Client: The target is a DUF4829 domain-containing protein from Psychroflexus: MKLIKLLSVIVIFTVIPSNAQNTAEQTVNAFFEALNAKDVAKIEKLCLDNLVLNSLSVTSESSKLNQQNLKGFLHSLKQMPETLKIKEVITKTKSRDDNYIEHFWLEYEFYVNDKLSHKGVNSITLLKGANGWKISAITDTRISEK

The starting minibinder is: SEEEEKELKKFFKRAYKKLDELEEELEELEKELEKDPDNEELKEEIKKVEKLIFEVEALIVEALFGNGRDGSDFMKKLEELE

Here is the predicted structure of the unmutated complex.
């Protein structure tokens, strides 16, 4: 007696195109792409309206804390002439999440017209809401030689 | 803060003027180098002007993103580049 089955199971994986919202990592990547392009409208969509930005500027002699809101940040970026090209380059990434909060620790280099201006860290918190991941807080250090 | 904003406006106005002046200087030096392509003194002067342009540009970007910094501080830094 012979039991022969052709077990060629053709598994048809239906890939349902995702209408899903961006991931937190995609949101952060889009933020830096928009920053580098000075795309203020896109940055506004990636952030919570009540975003707080804290920056600590560090020199050999002092440190100075600056705080601004999203509106002030977007205004500053919009005022920048096109001839002043900016680029933030992420050099190292660490992240943690609990599916509702995701935090990124990003080491970075900041360039003005292709020359290194300063380095530092971005500490970025995102929250998952009804409309996907949004940036809720940015704290950065700006470390310069002088 | 109205006083701080006024000082930042003075800084930006002077900084953009300085950039225009340095860019004009760079353009003239580049024309002179075209006439004398092996002139090492001109090459060194061009490098100096390019460095100054970058330092002023970096200072402008710092001022734009450095909310809460005193405009007189940026003005002093600009004057040190002159």

Consultant: Everything I say about structures and binding comes from computed predictions, not measurements.

Client: Good or bad for binding: F65→L in the binder's second helix?

Consultant: Good, as predicted, so this mutant becomes the running best. F65 rests against the target's F73, S76, L77 and M80. Leucine keeps F73 and M80, trades the other two for F110, and forms a backbone hydrogen bond to the target's Q68. The smaller side chain may settle more easily into this hydrophobic patch.

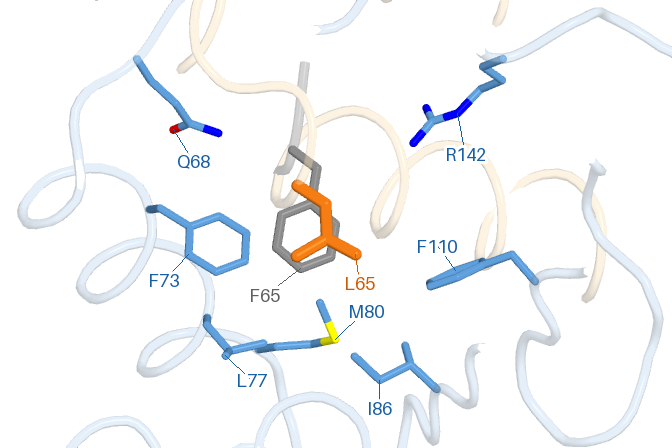
F65→L near the target's Q68, F73, M80 and F110, with the old side chain gray, the new one orange and target residues blue. Only one of the repeated predictions is pictured each time, with dashes for its possible hydrogen bonds; the text counts only contacts that most of the models share.

Client: Would you expect L29→I together with N67→G to destabilise the complex?

Consultant: No, it is likely stabilised, and both carry forward. Position 29, in the first helix, has no lasting target contact, and loop position 67 only grazes the target's N66, before and after. Nearby, the binder's L65 and G66 gain backbone hydrogen bonds to the target's R142 and N66 respectively, and its D73 gains a salt bridge to the target's K64. Glycine may let the loop bend more favorably, but neither substitution is tested alone.

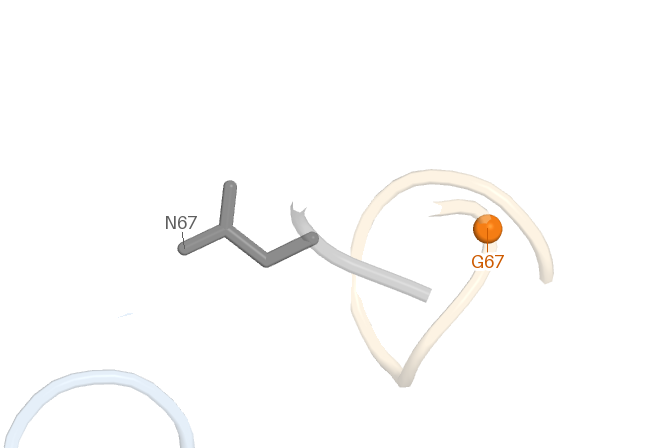
N67→G, with the old binder laid onto the new pose and no target residue close enough to draw.

Client: Give a verdict on E41→K: tighter, looser or the same binding?

Consultant: About the same in the prediction, so the running best stands. Neither side chain at this second-helix position holds a contact with the target, which probably explains why reversing the charge matters so little.

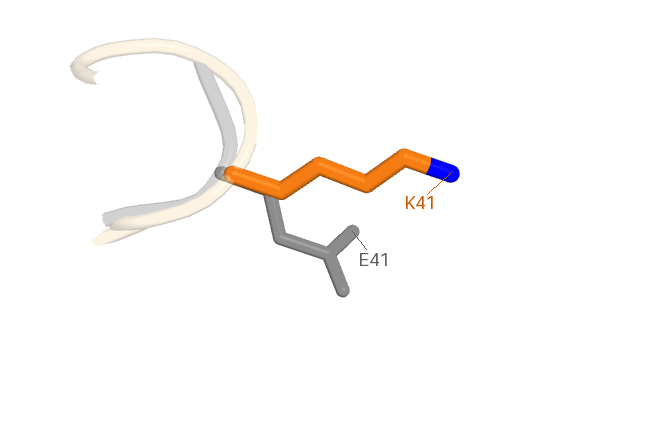
E41→K, with no target residue near enough to show.

Client: Is A58→E, also in the second helix, good or bad for binding?

Consultant: Predicted to be very bad. Alanine lightly brushes the target's V112 and S117. With glutamate the binder takes a different pose, where E58 hydrogen-bonds to the target's S57 and forms a salt bridge with its R142. I infer that the original fit has no room for a larger, charged group, and the new bonds do not compensate.

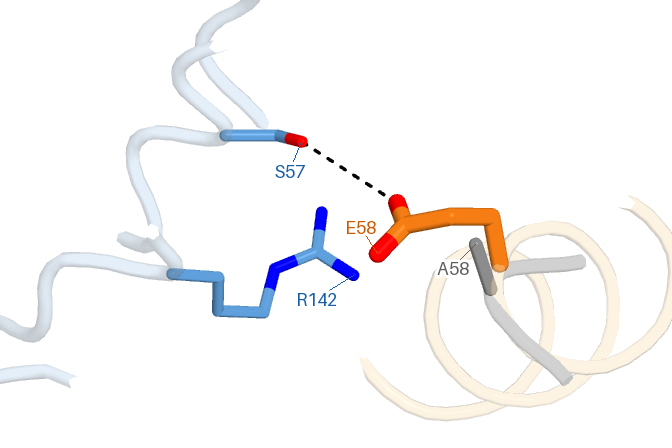
A58→E with the target's S57 and R142, the old binder overlaid on the new pose.

Client: Would F54→D destabilise the complex?

Consultant: Yes, it is likely destabilised, and severely. F54, on the second helix, lies against the target's K115 and S117. Aspartate hardly reaches anything but the target's K146, and the binder sits differently. A short, charged side chain presumably cannot replace the ring's broad surface.

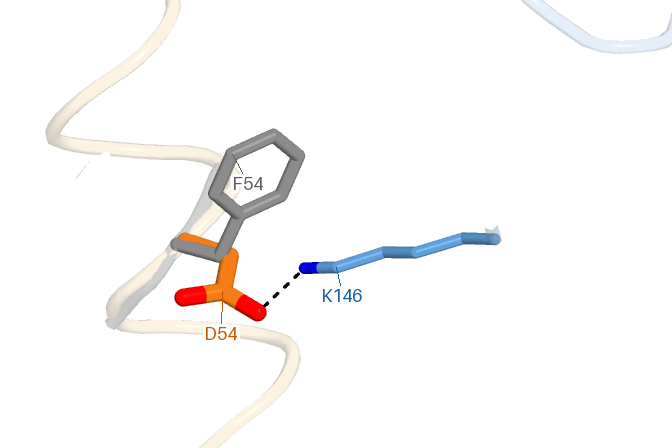
F54→D with the target's K146, the old binder overlaid on the new pose.

Client: Tighter, looser or the same with G67→H?

Consultant: Predicted looser. Where glycine only skims the target's N66, histidine leans on its R142 and hydrogen-bonds to it. However, the binder's L65 loses its backbone bond to that arginine. The new side chain may be competing for a partner that serves the backbone better.

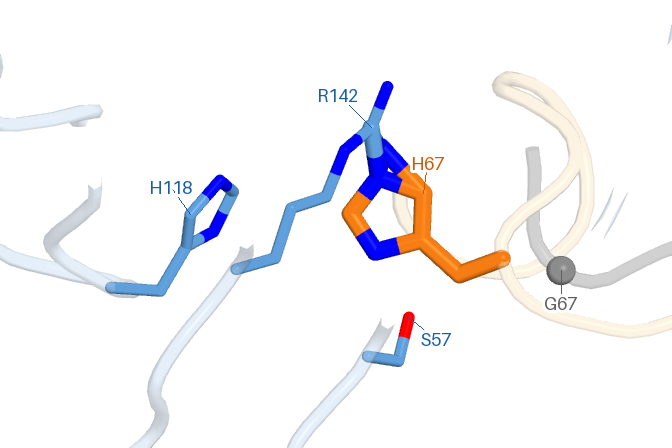
G67→H beside the target's S57, H118 and R142.

Client: Good or bad for binding: E57→Q in the binder's second helix?

Consultant: Neither, by the prediction, so glutamate stays. Both side chains press against the target's L84 and hydrogen-bond to its N113, and the binder's R69 picks up a contact with the target's N66. Length and hydrogen bonding seem to matter more here than negative charge.

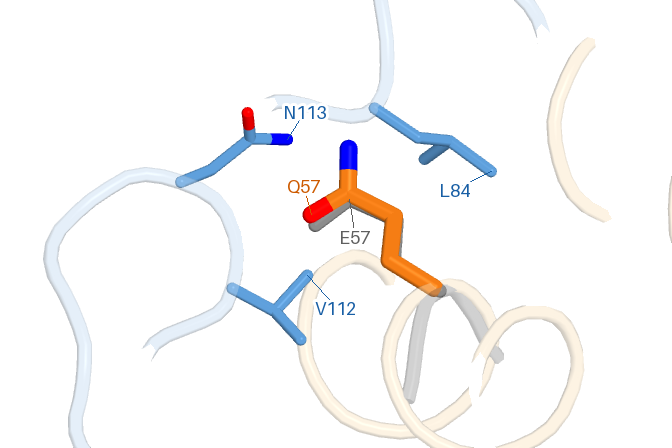
E57→Q beside the target's L84, V112 and N113.

Client: Do you expect G68→N, in the binder's loop, to destabilise the complex?

Consultant: No, it is likely stabilised, and this mutant is now the running best. Glycine makes only glancing contact with the target's N66, whereas asparagine lies against its K64 and hydrogen-bonds to it. The binder's L65 regains the target's L77 but leaves F110, while the binder's G66 hydrogen bond and D73 salt bridge disappear. The direct hold on K64 plausibly outweighs those losses.

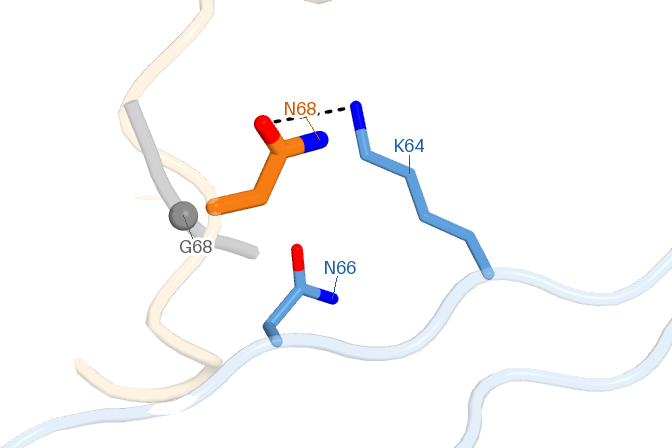
G68→N beside the target's K64 and N66.

Client: With N68 in the binder, what is your verdict on A58→E?

Consultant: Much looser, in the model. Again alanine's light touch on the target's V112 and S117 gives way to a different pose, with glutamate bonded to the target's S57 and R142. The altered loop does not appear to make room for it.

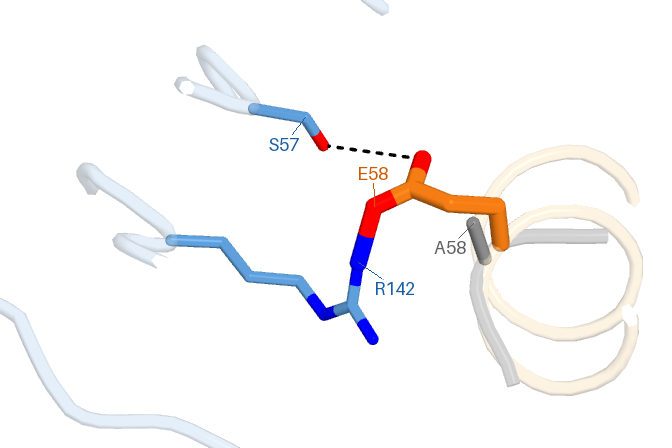
A58→E in the N68 binder, with the target's S57 and R142 and the old binder laid onto the new pose.

Client: Good or bad for binding: L42→I with E57→R?

Consultant: Bad, according to the prediction. Position 42, in the second helix, has no stable target contact either way. Arginine gives up glutamate's contacts with the target's L84 and N113 and lies on V112, K115 and S117 in a changed pose. That makes it the likelier cause, though the pair is not separated.

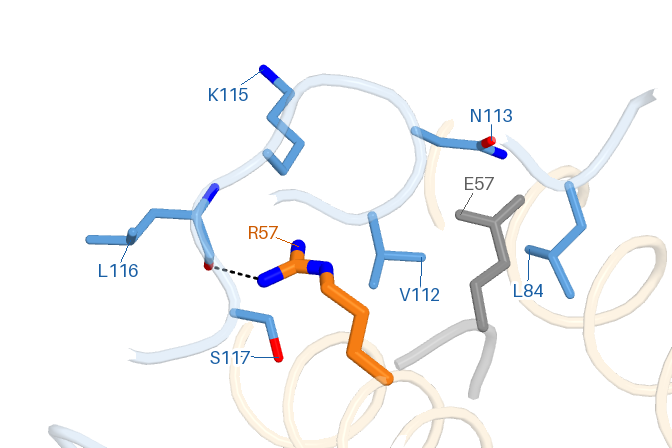
E57→R among the target's L84, V112, N113, K115, L116 and S117.

Client: Would K9→Q destabilise the complex?

Consultant: No, stability likely stays about the same, and the running best is unchanged. Neither lysine nor glutamine at this first-helix position engages the target, so there is no interface contact to lose.

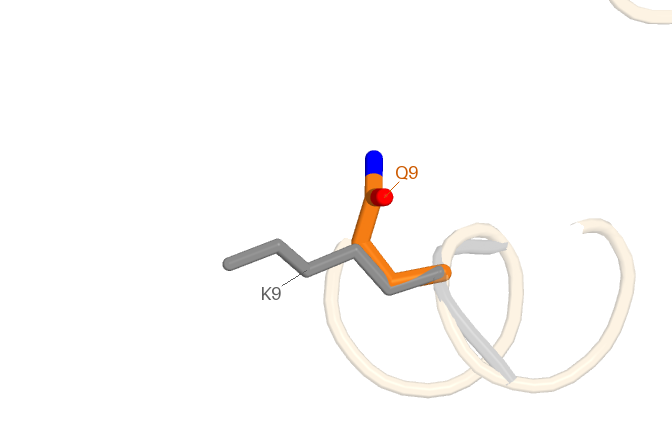
K9→Q, with no target residue within drawing range.

Client: Your verdict on F54→L: tighter, looser or the same?

Consultant: Predicted far looser. Phenylalanine spans the target's V112, K115 and S117 in the running best, while leucine keeps only K115. Taken with the aspartate mutant, this suggests that being hydrophobic is not enough, and that the ring's size and flat shape matter.

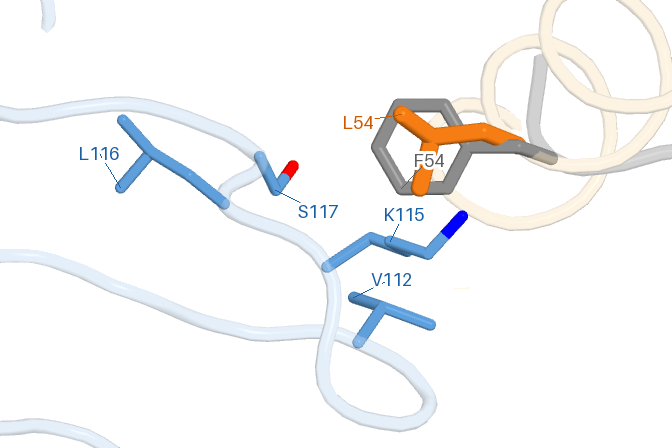
F54→L beside the target's V112, K115, L116 and S117.

Client: Are I53→V and A58→E together good or bad for binding?

Consultant: Very bad, in the prediction. Position 53, on the second helix, makes no persistent target contact with either side chain. Position 58 again leaves the target's V112 and S117 for its S57 and R142 in another pose. A58→E does this alone, so it probably accounts for the loss, and valine offers no rescue.

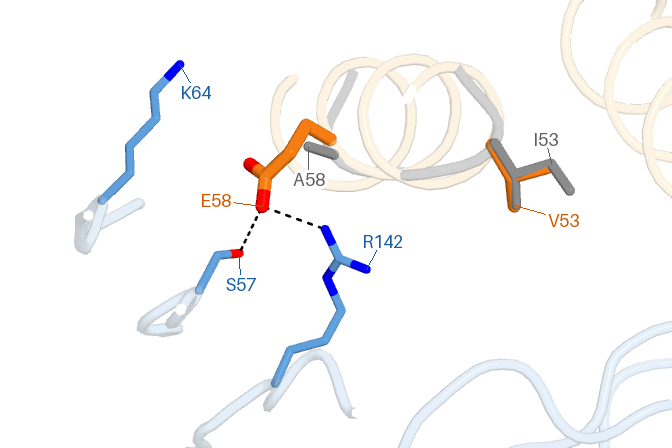
A58→E and I53→V with the target's S57, K64 and R142, the old binder overlaid on the new pose.

Client: Would you expect E57→R with G66→A to destabilise the complex?

Consultant: Yes, it is likely destabilised. The pose changes, and arginine leaves the target's L84 and N113 for V112 and K115. At the end of the second helix, glycine skims the target's S55, N66, Q68 and R142, and alanine only N66 and Q68. Both mutants carrying R57 fare worse, which casts suspicion on it, but alanine may contribute.

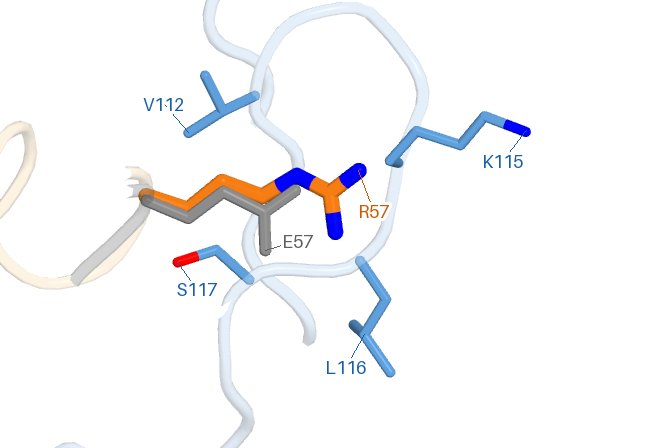
E57→R with the target's V112, K115, L116 and S117, the old binder laid onto the new pose.

Client: Give a verdict on D70→E in the binder's loop.

Consultant: About the same predicted binding, so aspartate stays. It only just reaches the target's K64, while the longer glutamate forms a salt bridge with it. Such a bridge may add little if water competes for both charges.

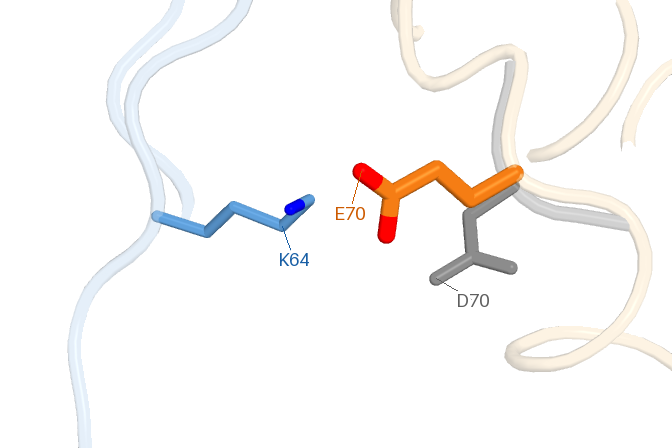
D70→E beside the target's K64.

Client: Good or bad for binding: L65→F with N68→S?

Consultant: Predicted to be very bad. Phenylalanine keeps the target's F73 and meets F110 and R142, but loses L77, M80 and both backbone hydrogen bonds. Serine lets go of the target's K64. The pose shifts, bringing the binder's E5 and L8 onto the target's helix around S76, while the binder's F54 loses K115 and S117 and its E57 loses L84. Both substitutions undo earlier gains, and I cannot divide the blame.

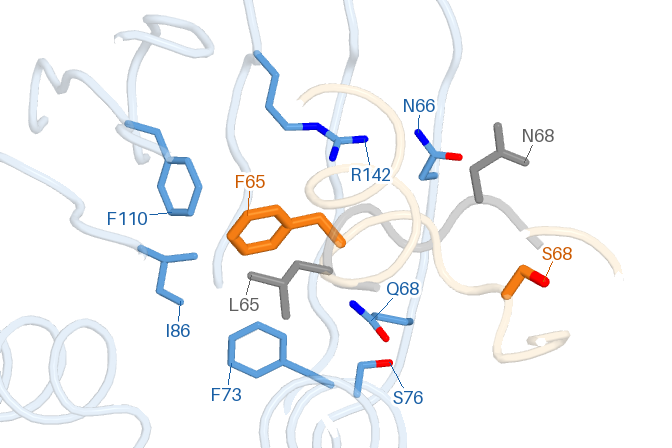
L65→F and N68→S among the target's N66, Q68, F73, S76, I86, F110 and R142.

Client: Would N68→Y destabilise the complex?

Consultant: Yes, that is likely. Tyrosine rests on the target's N66, abandoning asparagine's packing and hydrogen bond with K64, although the binder's L65 regains the target's F110. Like glycine, it seems to fall short because it lacks that side-chain hold on the lysine.

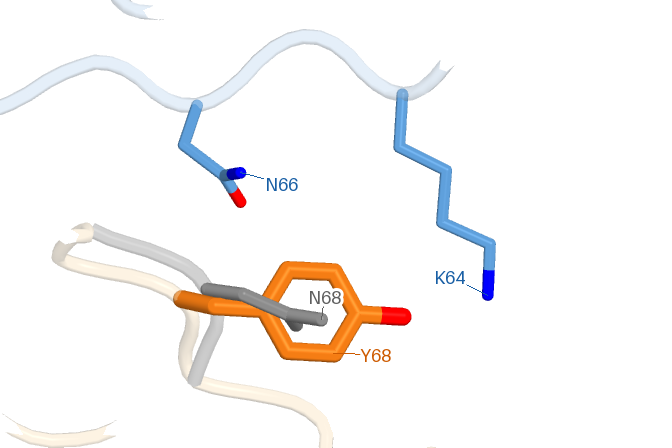
N68→Y beside the target's K64 and N66.

Client: And D70→L: tighter, looser or the same?

Consultant: Looser, as modelled. Leucine loses aspartate's faint contact with the target's K64. The binder's D73 forms a salt bridge to that lysine, but its N68 no longer lies against it. Since glutamate is tolerated, an acidic or at least polar residue here may help keep the loop arranged around K64.

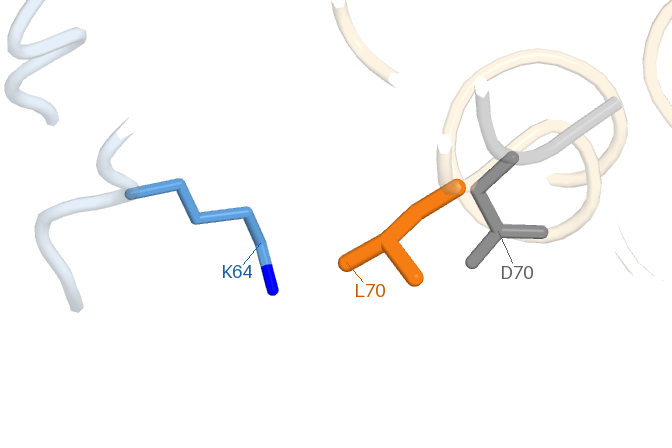
D70→L with the target's K64.

Client: Which design is best overall?

Consultant: The one carrying F65→L, L29→I, N67→G and G68→N. It is predicted to bind far better than the start, with a confidently modelled interface: SEEEEKELKKFFKRAYKKLDELEEELEEIEKELEKDPDNEELKEEIKKVEKLIFEVEALIVEALLGGNRDGSDFMKKLEELE

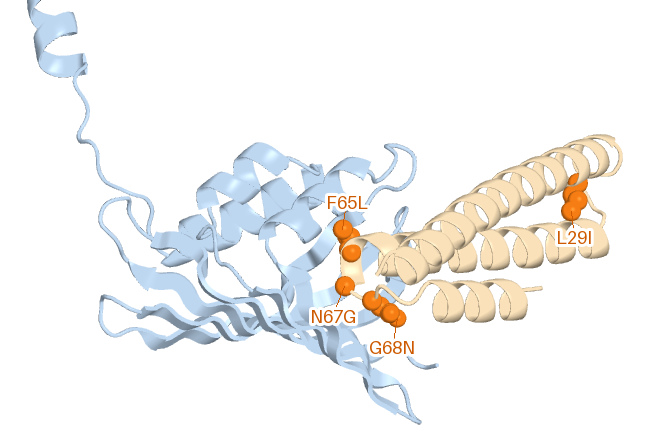
The whole final complex, with the target pale blue, the binder pale orange and side chains that differ from the start as orange spheres.

Client: What does this target want from a binder?

Consultant: The predictions favor a helix that covers its hydrophobic patch, followed by a loop that meets its K64. The binder's L65 does better than phenylalanine, lying on the target's F73, L77 and M80 while its backbone bonds to Q68 and R142. The binder's V61 sits on M80, L84, I86, F110 and V112, supported by its I60 on L84, L64 on M80 and Y16 on P81, though those four are never varied.

Along the binder's helix, the predictions favor phenylalanine at 54, a small alanine at 58, and glutamate or glutamine at 57 to reach the target's L84 and N113. In the binder's loop they favor glycine at 67, asparagine at 68 and an acidic residue at 70.

They disfavor shrinking F54, glutamate at 58, histidine at 67, tyrosine at 68, leucine at 70 and probably arginine at 57. A new salt bridge or hydrogen bond is not expected to help when it costs the pose or an established bond.